# Fitting a nanobody to a molybdopterin synthase sulfur carrier subunit

The target was the molybdopterin synthase sulfur carrier subunit from a Gammaproteobacteria bacterium: MATLFFNSELEKITERRKIYIKSKTYKDFIEEVLSIFPDLQGSGLMEMALAIDGEIIHEPFLVAIPDNSELHFVFKISGG

The starting binder was a nanobody (VHH) of 125 residues: QVQLVESGGGSVQAGGSLRLSCAASGRTIIHYNMAWFRQAPGKERENVAVIDPFGEDTYYAESVKGRFTISRDNAKNTVYLQMNSLKPEDTAVYYCAAVKIGRRLSVSEKDYDYWGQGTQVTVSS

The two are predicted to dock like this:
């Protein structure tokens, strides 16, 4: 399984720093997070970038989530 | 949807040790706070210990602190209660309980959604 760490904005809603993730695909991972924290439904999780072990994944629907990986949602920053 | 089954109960002399197990099925417990409660004859059910999914946040009732240890093995979907230095006052039915995370750790039985059937622990003097 993997570990998802919440950024400070998401932590205001979840009231915890991290959770375990059992999902192996991005789609299942998003569904898993929302099943635990329904209040995140409006937080735009799929609009954030996903980092796996510190690497931003450009096409998250095409990759598997590795066991023992660390996951982060990262806000996408457009050039100004 | 989570089924909990306790085991490891029995009779032991005061000063002895027992290890209780709580096997979970139906769902993985990685998203659950897990707890042990106990009920002695003629008394209300009371919290013994609580543990979060990572084992980083734990609680122990004052009467068992330093003697009992709650732990979990998420890969085996199992929670344990190591009971050392047992006293006759520890005689009770011990229950495993679970509640989905999204609630803070609680010692109140009404906050727990899933319960096992209990296992008897008897400590003779």
């Amino acid at each position: 399984m993997a570990t998802l760490f919440f950024n400070s904005e998401l932590e205001k809603i979840t009231e915890r720093r991290k959770i375990y993730i059992k999902s192996k695909t991005y789609k299942d991972f998003i569904e898993e997070v929302l099943s635990i924290f329904p209040d995140l439904q409006g937080s735009g999780l799929m609009e954030m970038a996903l980092a796996i072990d510190g690497e931003i994944i450009h096409e998250p629907f095409l990759v598997a989530i590795p066991d023992n990986s660390e996951l982060h949602f990262v806000f996408k920053i457009s050039g100004g | 949807q989570v089924q909990l089954v306790e085991s490891g109960g029995g009779s032991v002399q005061a000063g002895g040790s027992l290890r209780l197990s709580c096997a979970a099925s139906g769902r993985t417990i990685i998203h659950y706070n897990m707890a042990w409660f106990r009920q002695a004859p003629g008394k209300e059910r009371e919290n013994v210990a609580v543990i979060d999914p990572f084992g980083e946040d734990t609680y122990y009732a004052e009467s068992v602190k330093g003697r009992f240890t709650i732990s979990r093995d998420n890969a085996k979907n199992t929670v344990y209660l190591q009971m050392n230095s047992l006293k006759p006052e520890d005689t009770a039915v011990y229950y495993c309980a679970a509640v989905k995370i999204g609630r803070r750790l609680s010692v109140s039985e009404k906050d727990y959604d899933y319960w096992g059937q209990g296992t008897q622990v008897t400590v003779s003097s």

The site combined strand residues of the target (Thr3, Lys18, Ile19, Tyr20) with helical residues (Glu32, Ile36) and nearby loops. Numbering is sequential along each chain and follows no antibody scheme.

All three binding loops of the nanobody took part. In CDR1, Ile30 lay against target Met1 and Tyr20, while His31 hydrogen-bonded to target Glu32 and the backbone of Tyr20. In CDR2, Phe54 covered the strand residues and Glu56 formed a salt bridge with target Lys18. In CDR3, Ile101 rested against target Arg16, Ile19 and Ile36, and Arg104 paired with target Glu15.

Each trial made one mutation in the best design so far, called the incumbent. All structures and changes in binding came from a computational model's assessment of each variant's interface, and none was measured.

## CDR3 beside the target helix

Trial 1 introduced K100L, and the predicted effect was favorable for binding. Binder Lys100 had grazed target Ser35 and Ile36, and the leucine only brushed Ser35, so new contacts did not explain the gain. An uncharged side chain may have been easier to accommodate near the nonpolar Ile36. K100L was carried forward.

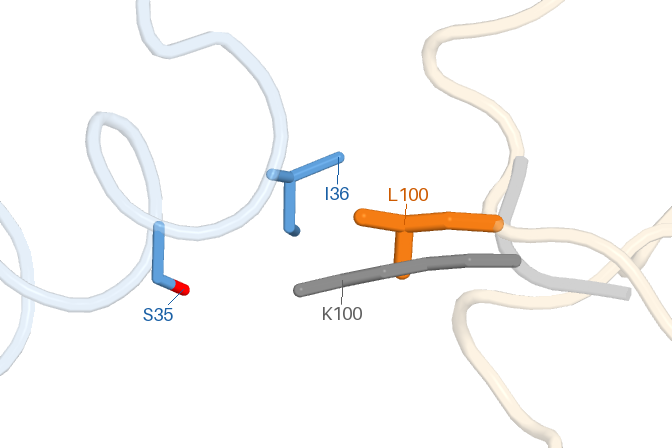
K100L is shown beside target Ser35 and Ile36, with the old side chain gray, the new one orange and the target's residues blue. Throughout, dashed lines are the polar contacts of just the one model drawn; the description keeps to bonds found in a majority of the models.

In trial 2, the binder carrying I101Y was predicted to bind less strongly than the incumbent. Binder Ile101 had made a backbone hydrogen bond to target Arg16 while fitting against Arg16, Ile19 and Ile36. The tyrosine variant could not be placed reliably, so its contacts were unknown, but the large ring may have suited this space poorly. Ile101 stayed.

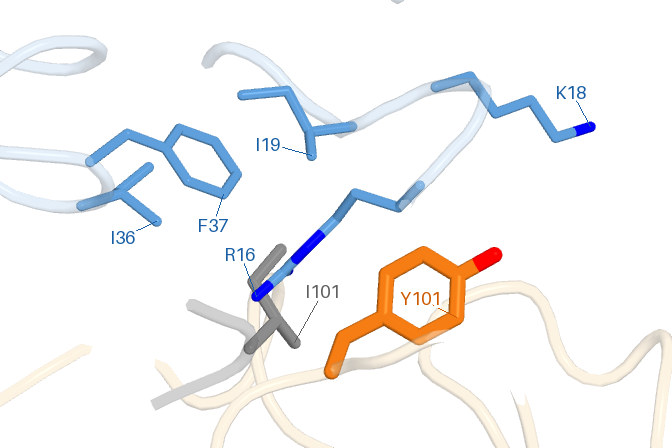
I101Y is shown with target Arg16, Lys18, Ile19, Ile36 and Phe37.

Variant G102S, in trial 3, behaved in the model as an improved binder. Binder Gly102 had only skimmed target Ile36 and Phe37, whereas serine settled against Phe37. A small side chain probably supplied surface that glycine lacked, and may also have restrained the loop. G102S joined K100L in the incumbent.

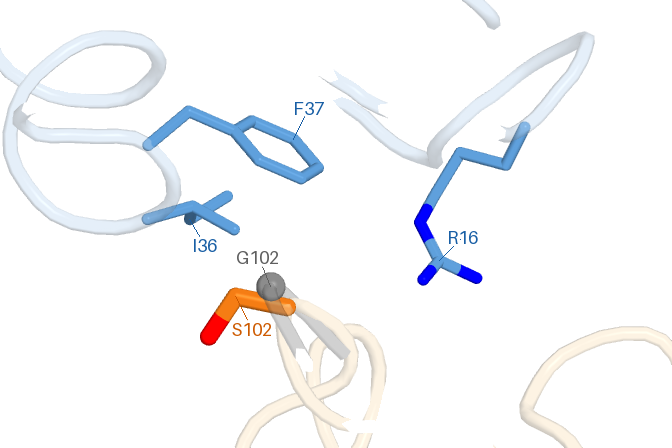
G102S is shown with target Arg16, Ile36 and Phe37.

## CDR1 and CDR2 around the target strands

For T28R in trial 4, the predicted verdict was strongly unfavorable. Thr28 of CDR1 had leaned against target Lys22, and the variant gave no dependable binding geometry. Arginine would have brought a long, positive side chain near a lysine, making repulsion or crowding plausible. The mutation was dropped.

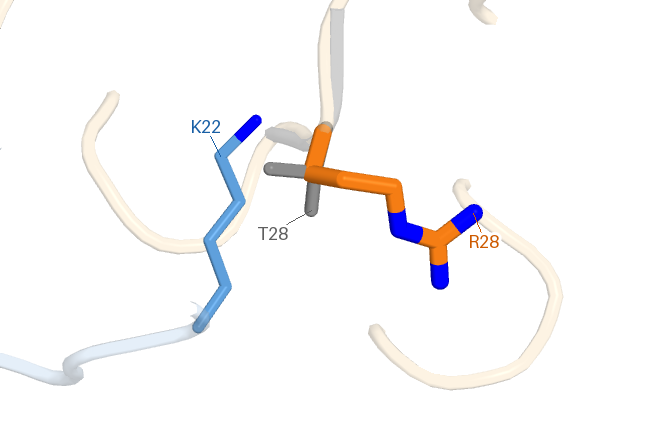
T28R is shown near target Lys22, with the variant laid onto the earlier design's pose.

Trial 5 introduced F54Y, with a computed effect that was highly unfavorable for binding. Binder Phe54 had contacted target Thr3, Lys18, Ile19 and Tyr20, whose carbon-rich portions offered a natural surface for a phenyl ring. Tyrosine added only a hydroxyl, yet the variant's placement became uncertain. The site may have lacked room or a hydrogen-bond partner for that group, and Phe54 was retained.

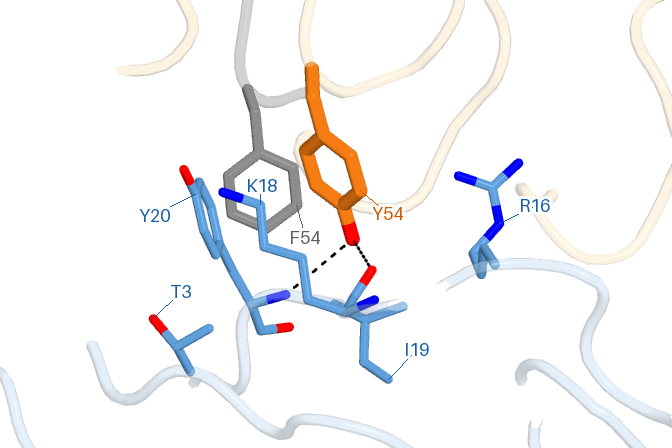
F54Y is shown with target Thr3, Arg16, Lys18, Ile19 and Tyr20.

With P53T in trial 6, the nanobody was expected to bind much less strongly. Proline and threonine at this CDR2 position both made only glancing contact with target Tyr20, but elsewhere the salt bridge from binder Arg104 to target Glu15 disappeared. Because proline restricts the backbone, its replacement may have altered the loop and the seating of the nanobody. The incumbent stood.

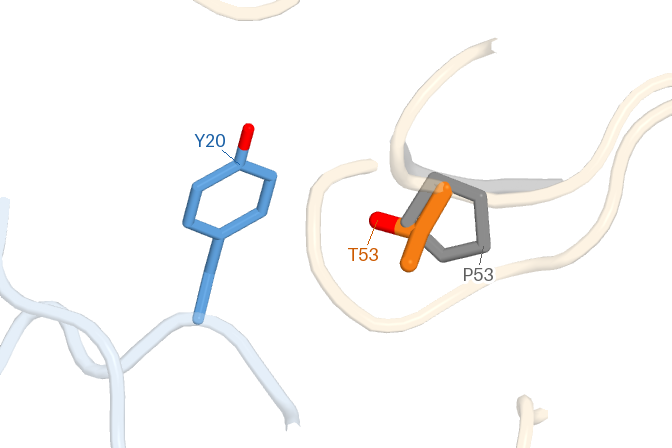
P53T is shown beside target Tyr20.

## The surface between target Ile36 and Tyr20

Variant L100A, in trial 7, was modelled as a compromised binder. In the incumbent, which now included Ser102, binder Leu100 lay against target Ile36. Alanine made no lasting contact, and binder Ile101 also lost its packing against target Arg16. Leucine's length apparently helped it reach the helix and support its neighbor, and it was kept.

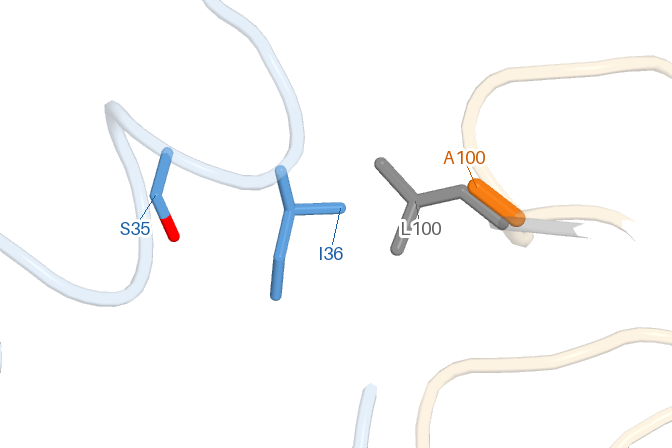
L100A is shown with target Ser35 and Ile36.

For I101D in trial 8, the computed verdict was strongly unfavorable. Aspartate preserved the backbone hydrogen bond and packing with target Arg16 and added a salt bridge to it, but lost target Ile19 and Ile36. The charge pair apparently could not repay the loss of nonpolar contact, so the mutation was rejected.

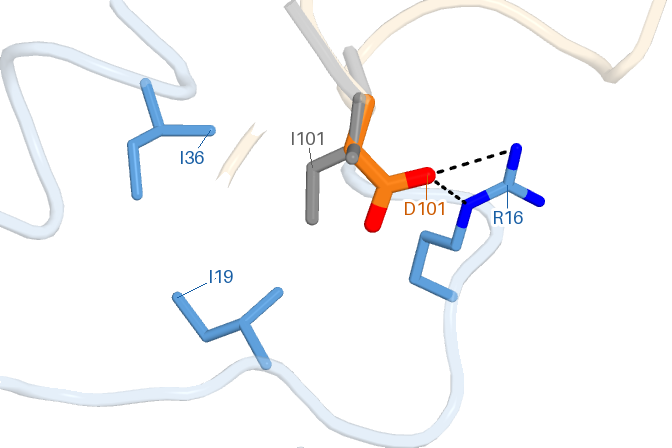
I101D is shown with target Arg16, Ile19 and Ile36.

Trial 9 introduced F54M, and the predicted effect on binding was highly unfavorable. Methionine still reached target Lys18, Ile19 and Tyr20, but no longer Thr3. Nonpolar character alone seemed insufficient, perhaps because a flexible chain could not reproduce the broad, rigid face of a ring. The binder kept Phe54.

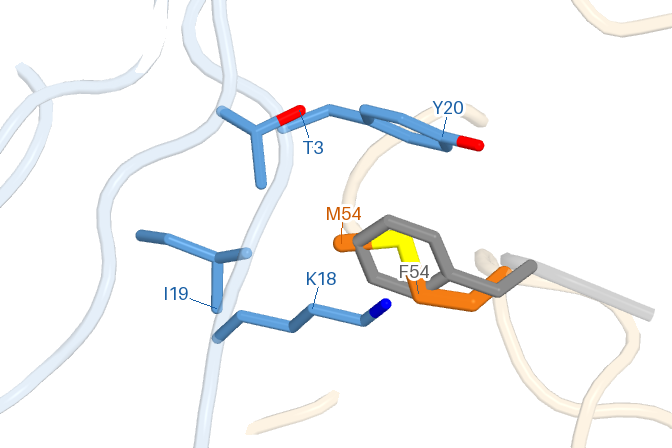
F54M is shown with target Thr3, Lys18, Ile19 and Tyr20.

With I101G in trial 10, the binder was predicted to hold the target far less strongly. Glycine removed the side chain that had spanned target Arg16, Ile19 and Ile36, and no trustworthy arrangement of the complex emerged. Lost packing and a looser loop were both reasonable explanations. The incumbent was unchanged.

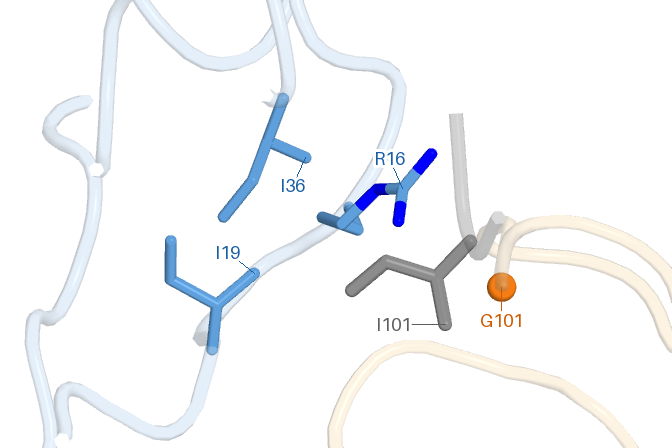
I101G is shown with target Arg16, Ile19 and Ile36.

Variant H31F, in trial 11, behaved in the model as a severely compromised binder. Binder His31 had hydrogen-bonded to target Glu32 and the Tyr20 backbone while resting against Glu32 and Ile36. The variant's position was unresolved, but a phenyl ring lacks the nitrogens needed for those bonds, which probably accounted for the loss. His31 stayed.

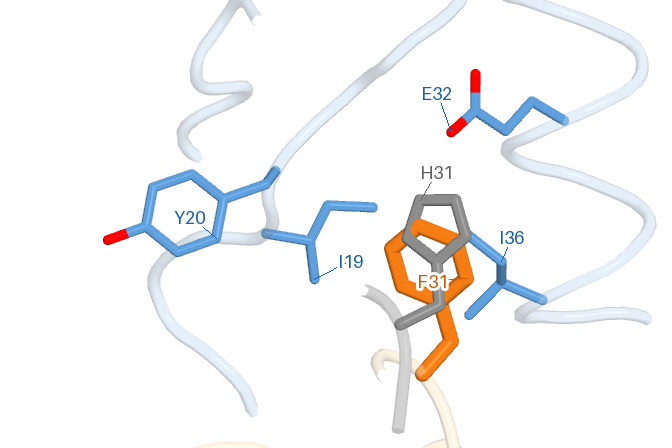
H31F is shown with target Ile19, Tyr20, Glu32 and Ile36.

For L100V in trial 12, the predicted verdict was unfavorable. Valine only grazed target Ile36, where leucine had made firm contact. As with alanine, a shorter nonpolar side chain seemed unable to bridge the distance to the helix, and the binder retained Leu100.

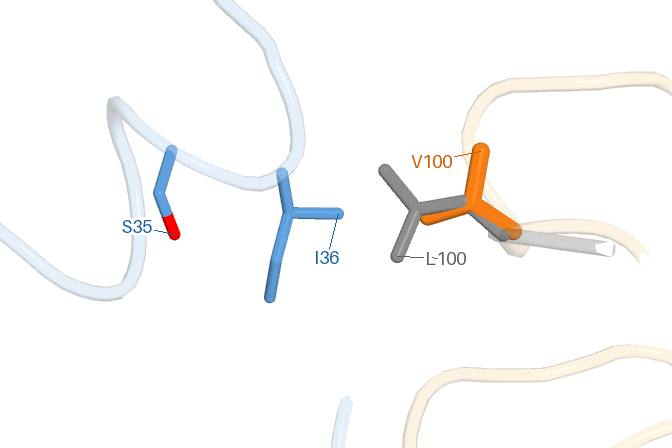
L100V is shown with target Ser35 and Ile36.

Trial 13 introduced P53R, whose computed effect was highly unfavorable for binding. Binder Pro53 had only brushed target Tyr20, and the variant could not be positioned with confidence. Besides removing proline's constraint, arginine may have brought unwelcome bulk and positive charge near target Arg16 and Lys18. It was discarded.

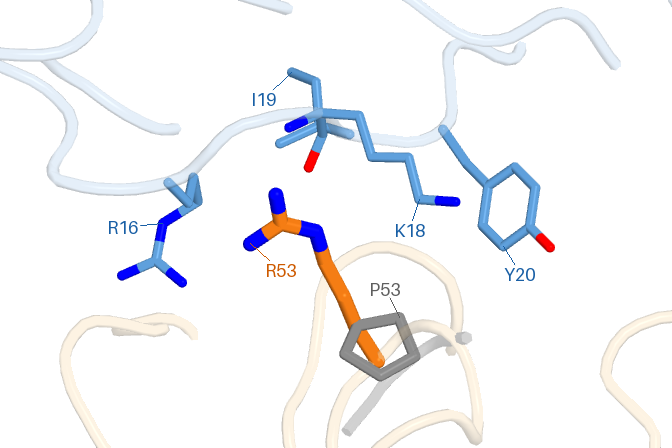
P53R is shown with target Arg16, Lys18, Ile19 and Tyr20, with the variant laid onto the earlier design's pose.

## Target Arg16 and the adjoining strand

With N33D in trial 14, the nanobody was predicted to bind much more strongly. Asn33 of CDR1 had made no persistent contact, whereas aspartate formed a salt bridge with target Arg16. Binder Arg103 also gained a backbone hydrogen bond to that arginine. Aspartate is nearly the same size as asparagine, so it probably supplied a complementary charge without disturbing the packing. N33D joined K100L/G102S in the incumbent.

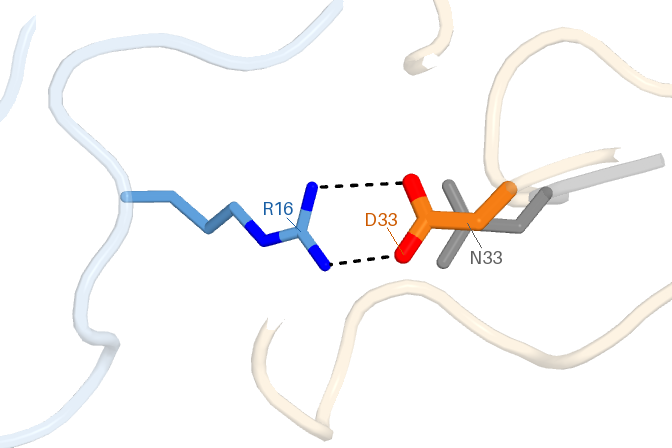
N33D is shown beside target Arg16.

Variant P53T, made in the new incumbent in trial 15, was modelled as a compromised binder. Binder Pro53 now sat against target Tyr20, which threonine only skimmed. The penalty was milder than in trial 6 but ran in the same direction, consistent with a role for proline in shaping CDR2. Pro53 remained.

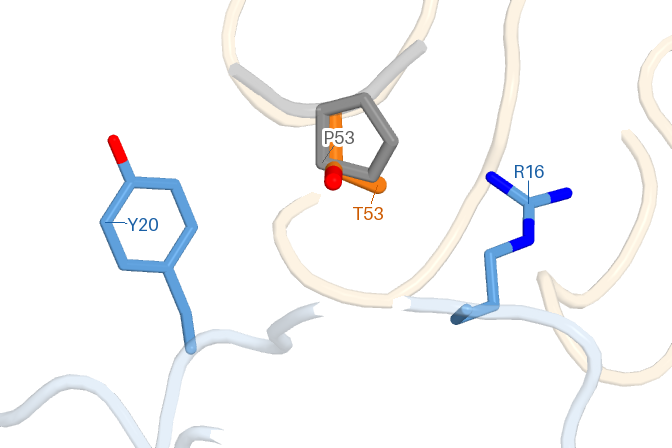
P53T is shown with target Arg16 and Tyr20.

For F54D in trial 16, the computed verdict was strongly unfavorable. The ring that had covered target Thr3, Lys18, Ile19 and Tyr20 was gone, and the model found no convincing placement. Even with Lys18 nearby, a small charged group was presumably a poor substitute for a broad nonpolar one. The mutation was dropped.

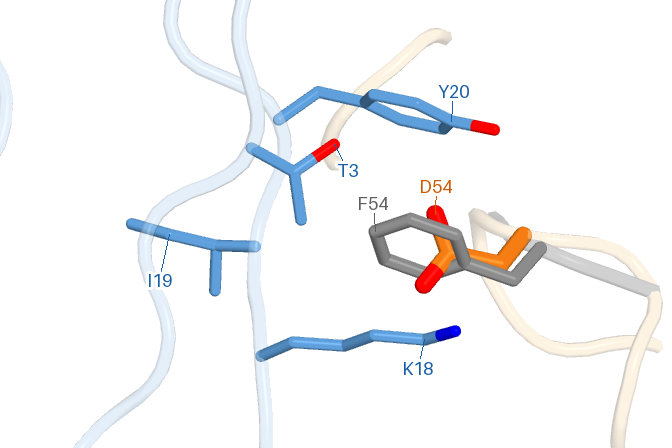
F54D is shown with target Thr3, Lys18, Ile19 and Tyr20, with the variant laid onto the earlier design's pose.

Trial 17 introduced I101L, and the predicted effect was unfavorable for binding. Binder Ile101 by now contacted target Phe37 as well as Arg16, Ile19 and Ile36. Leucine kept Arg16, including the backbone hydrogen bond, and Phe37, but lost both target isoleucines. Binder Ser102 also lost its packing against Phe37. Since leucine and isoleucine are isomers, the difference pointed to side-chain shape, and Ile101 was kept.

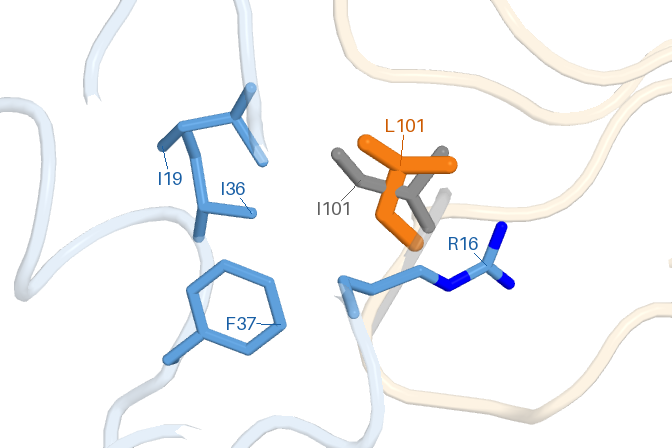
I101L is shown with target Arg16, Ile19, Ile36 and Phe37.

With F54Q in trial 18, the binder was expected to bind far less strongly. Glutamine maintained contact with target Tyr20 but gave up Thr3, Lys18 and Ile19. A flexible, polar side chain apparently could not cover the strands as phenylalanine had, and the incumbent stood.

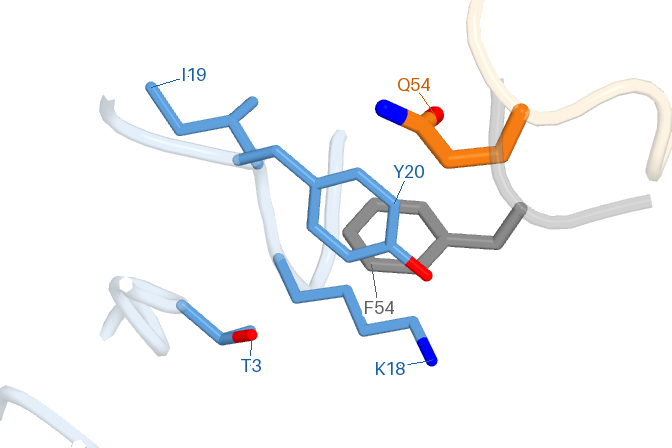
F54Q is shown with target Thr3, Lys18, Ile19 and Tyr20.

Variant P53D, in trial 19, behaved in the model as a compromised binder. Aspartate exchanged proline's contact with target Tyr20 for a salt bridge with target Arg16. That arginine already had a partner in binder Asp33, so another may have added too little to offset the loss of proline's shape. The mutation was not adopted.

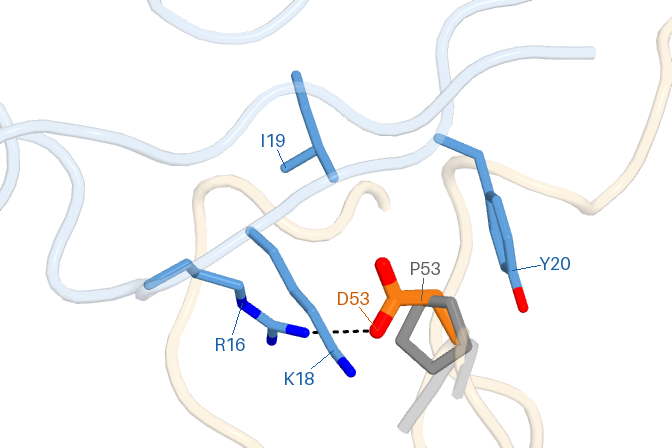
P53D is shown with target Arg16, Lys18, Ile19 and Tyr20.

## The whole interface

The best design was K100L/G102S/N33D. Its interface was modelled with confidence, and its predicted binding was far better than that of the starting nanobody.

Its sequence was: QVQLVESGGGSVQAGGSLRLSCAASGRTIIHYDMAWFRQAPGKERENVAVIDPFGEDTYYAESVKGRFTISRDNAKNTVYLQMNSLKPEDTAVYYCAAVLISRRLSVSEKDYDYWGQGTQVTVSS

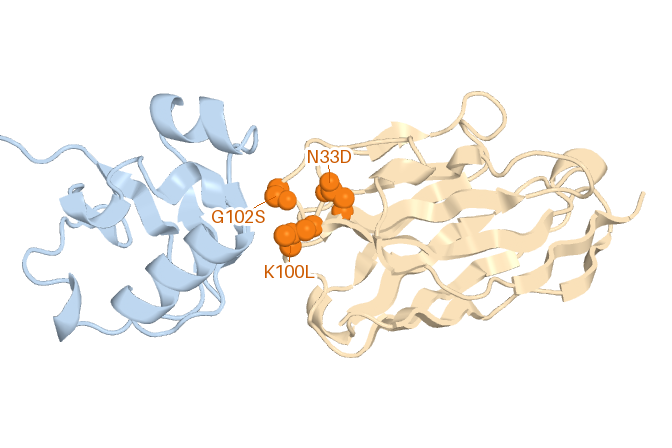
The whole final complex is shown with the target pale blue, the binder pale orange and the side chains of K100L/G102S/N33D as orange spheres.

The predictions favored a binder built around closely fitted nonpolar side chains: a plain phenyl ring at position 54 across the target strands, and isoleucine at 101 against target Ile19 and Ile36. For polar contacts, they favored binder His31, linking target Glu32 to the Tyr20 backbone, and binder Asp33, opposite target Arg16. Support came from binder Leu100, long enough to reach target Ile36, binder Ser102 against target Phe37, and binder Pro53 beside target Tyr20. Binder Ile30 and Glu56 retained their contacts but were never varied.

The predictions disfavored arginine at binder positions 28 and 53, shorter side chains at 100, phenylalanine at 31, and every replacement tried for Pro53, Phe54 or Ile101, however conservative. Aspartate reached target Arg16 from binder positions 33, 53 and 101, but improved predicted binding only at 33, where no existing contact had to be given up for it.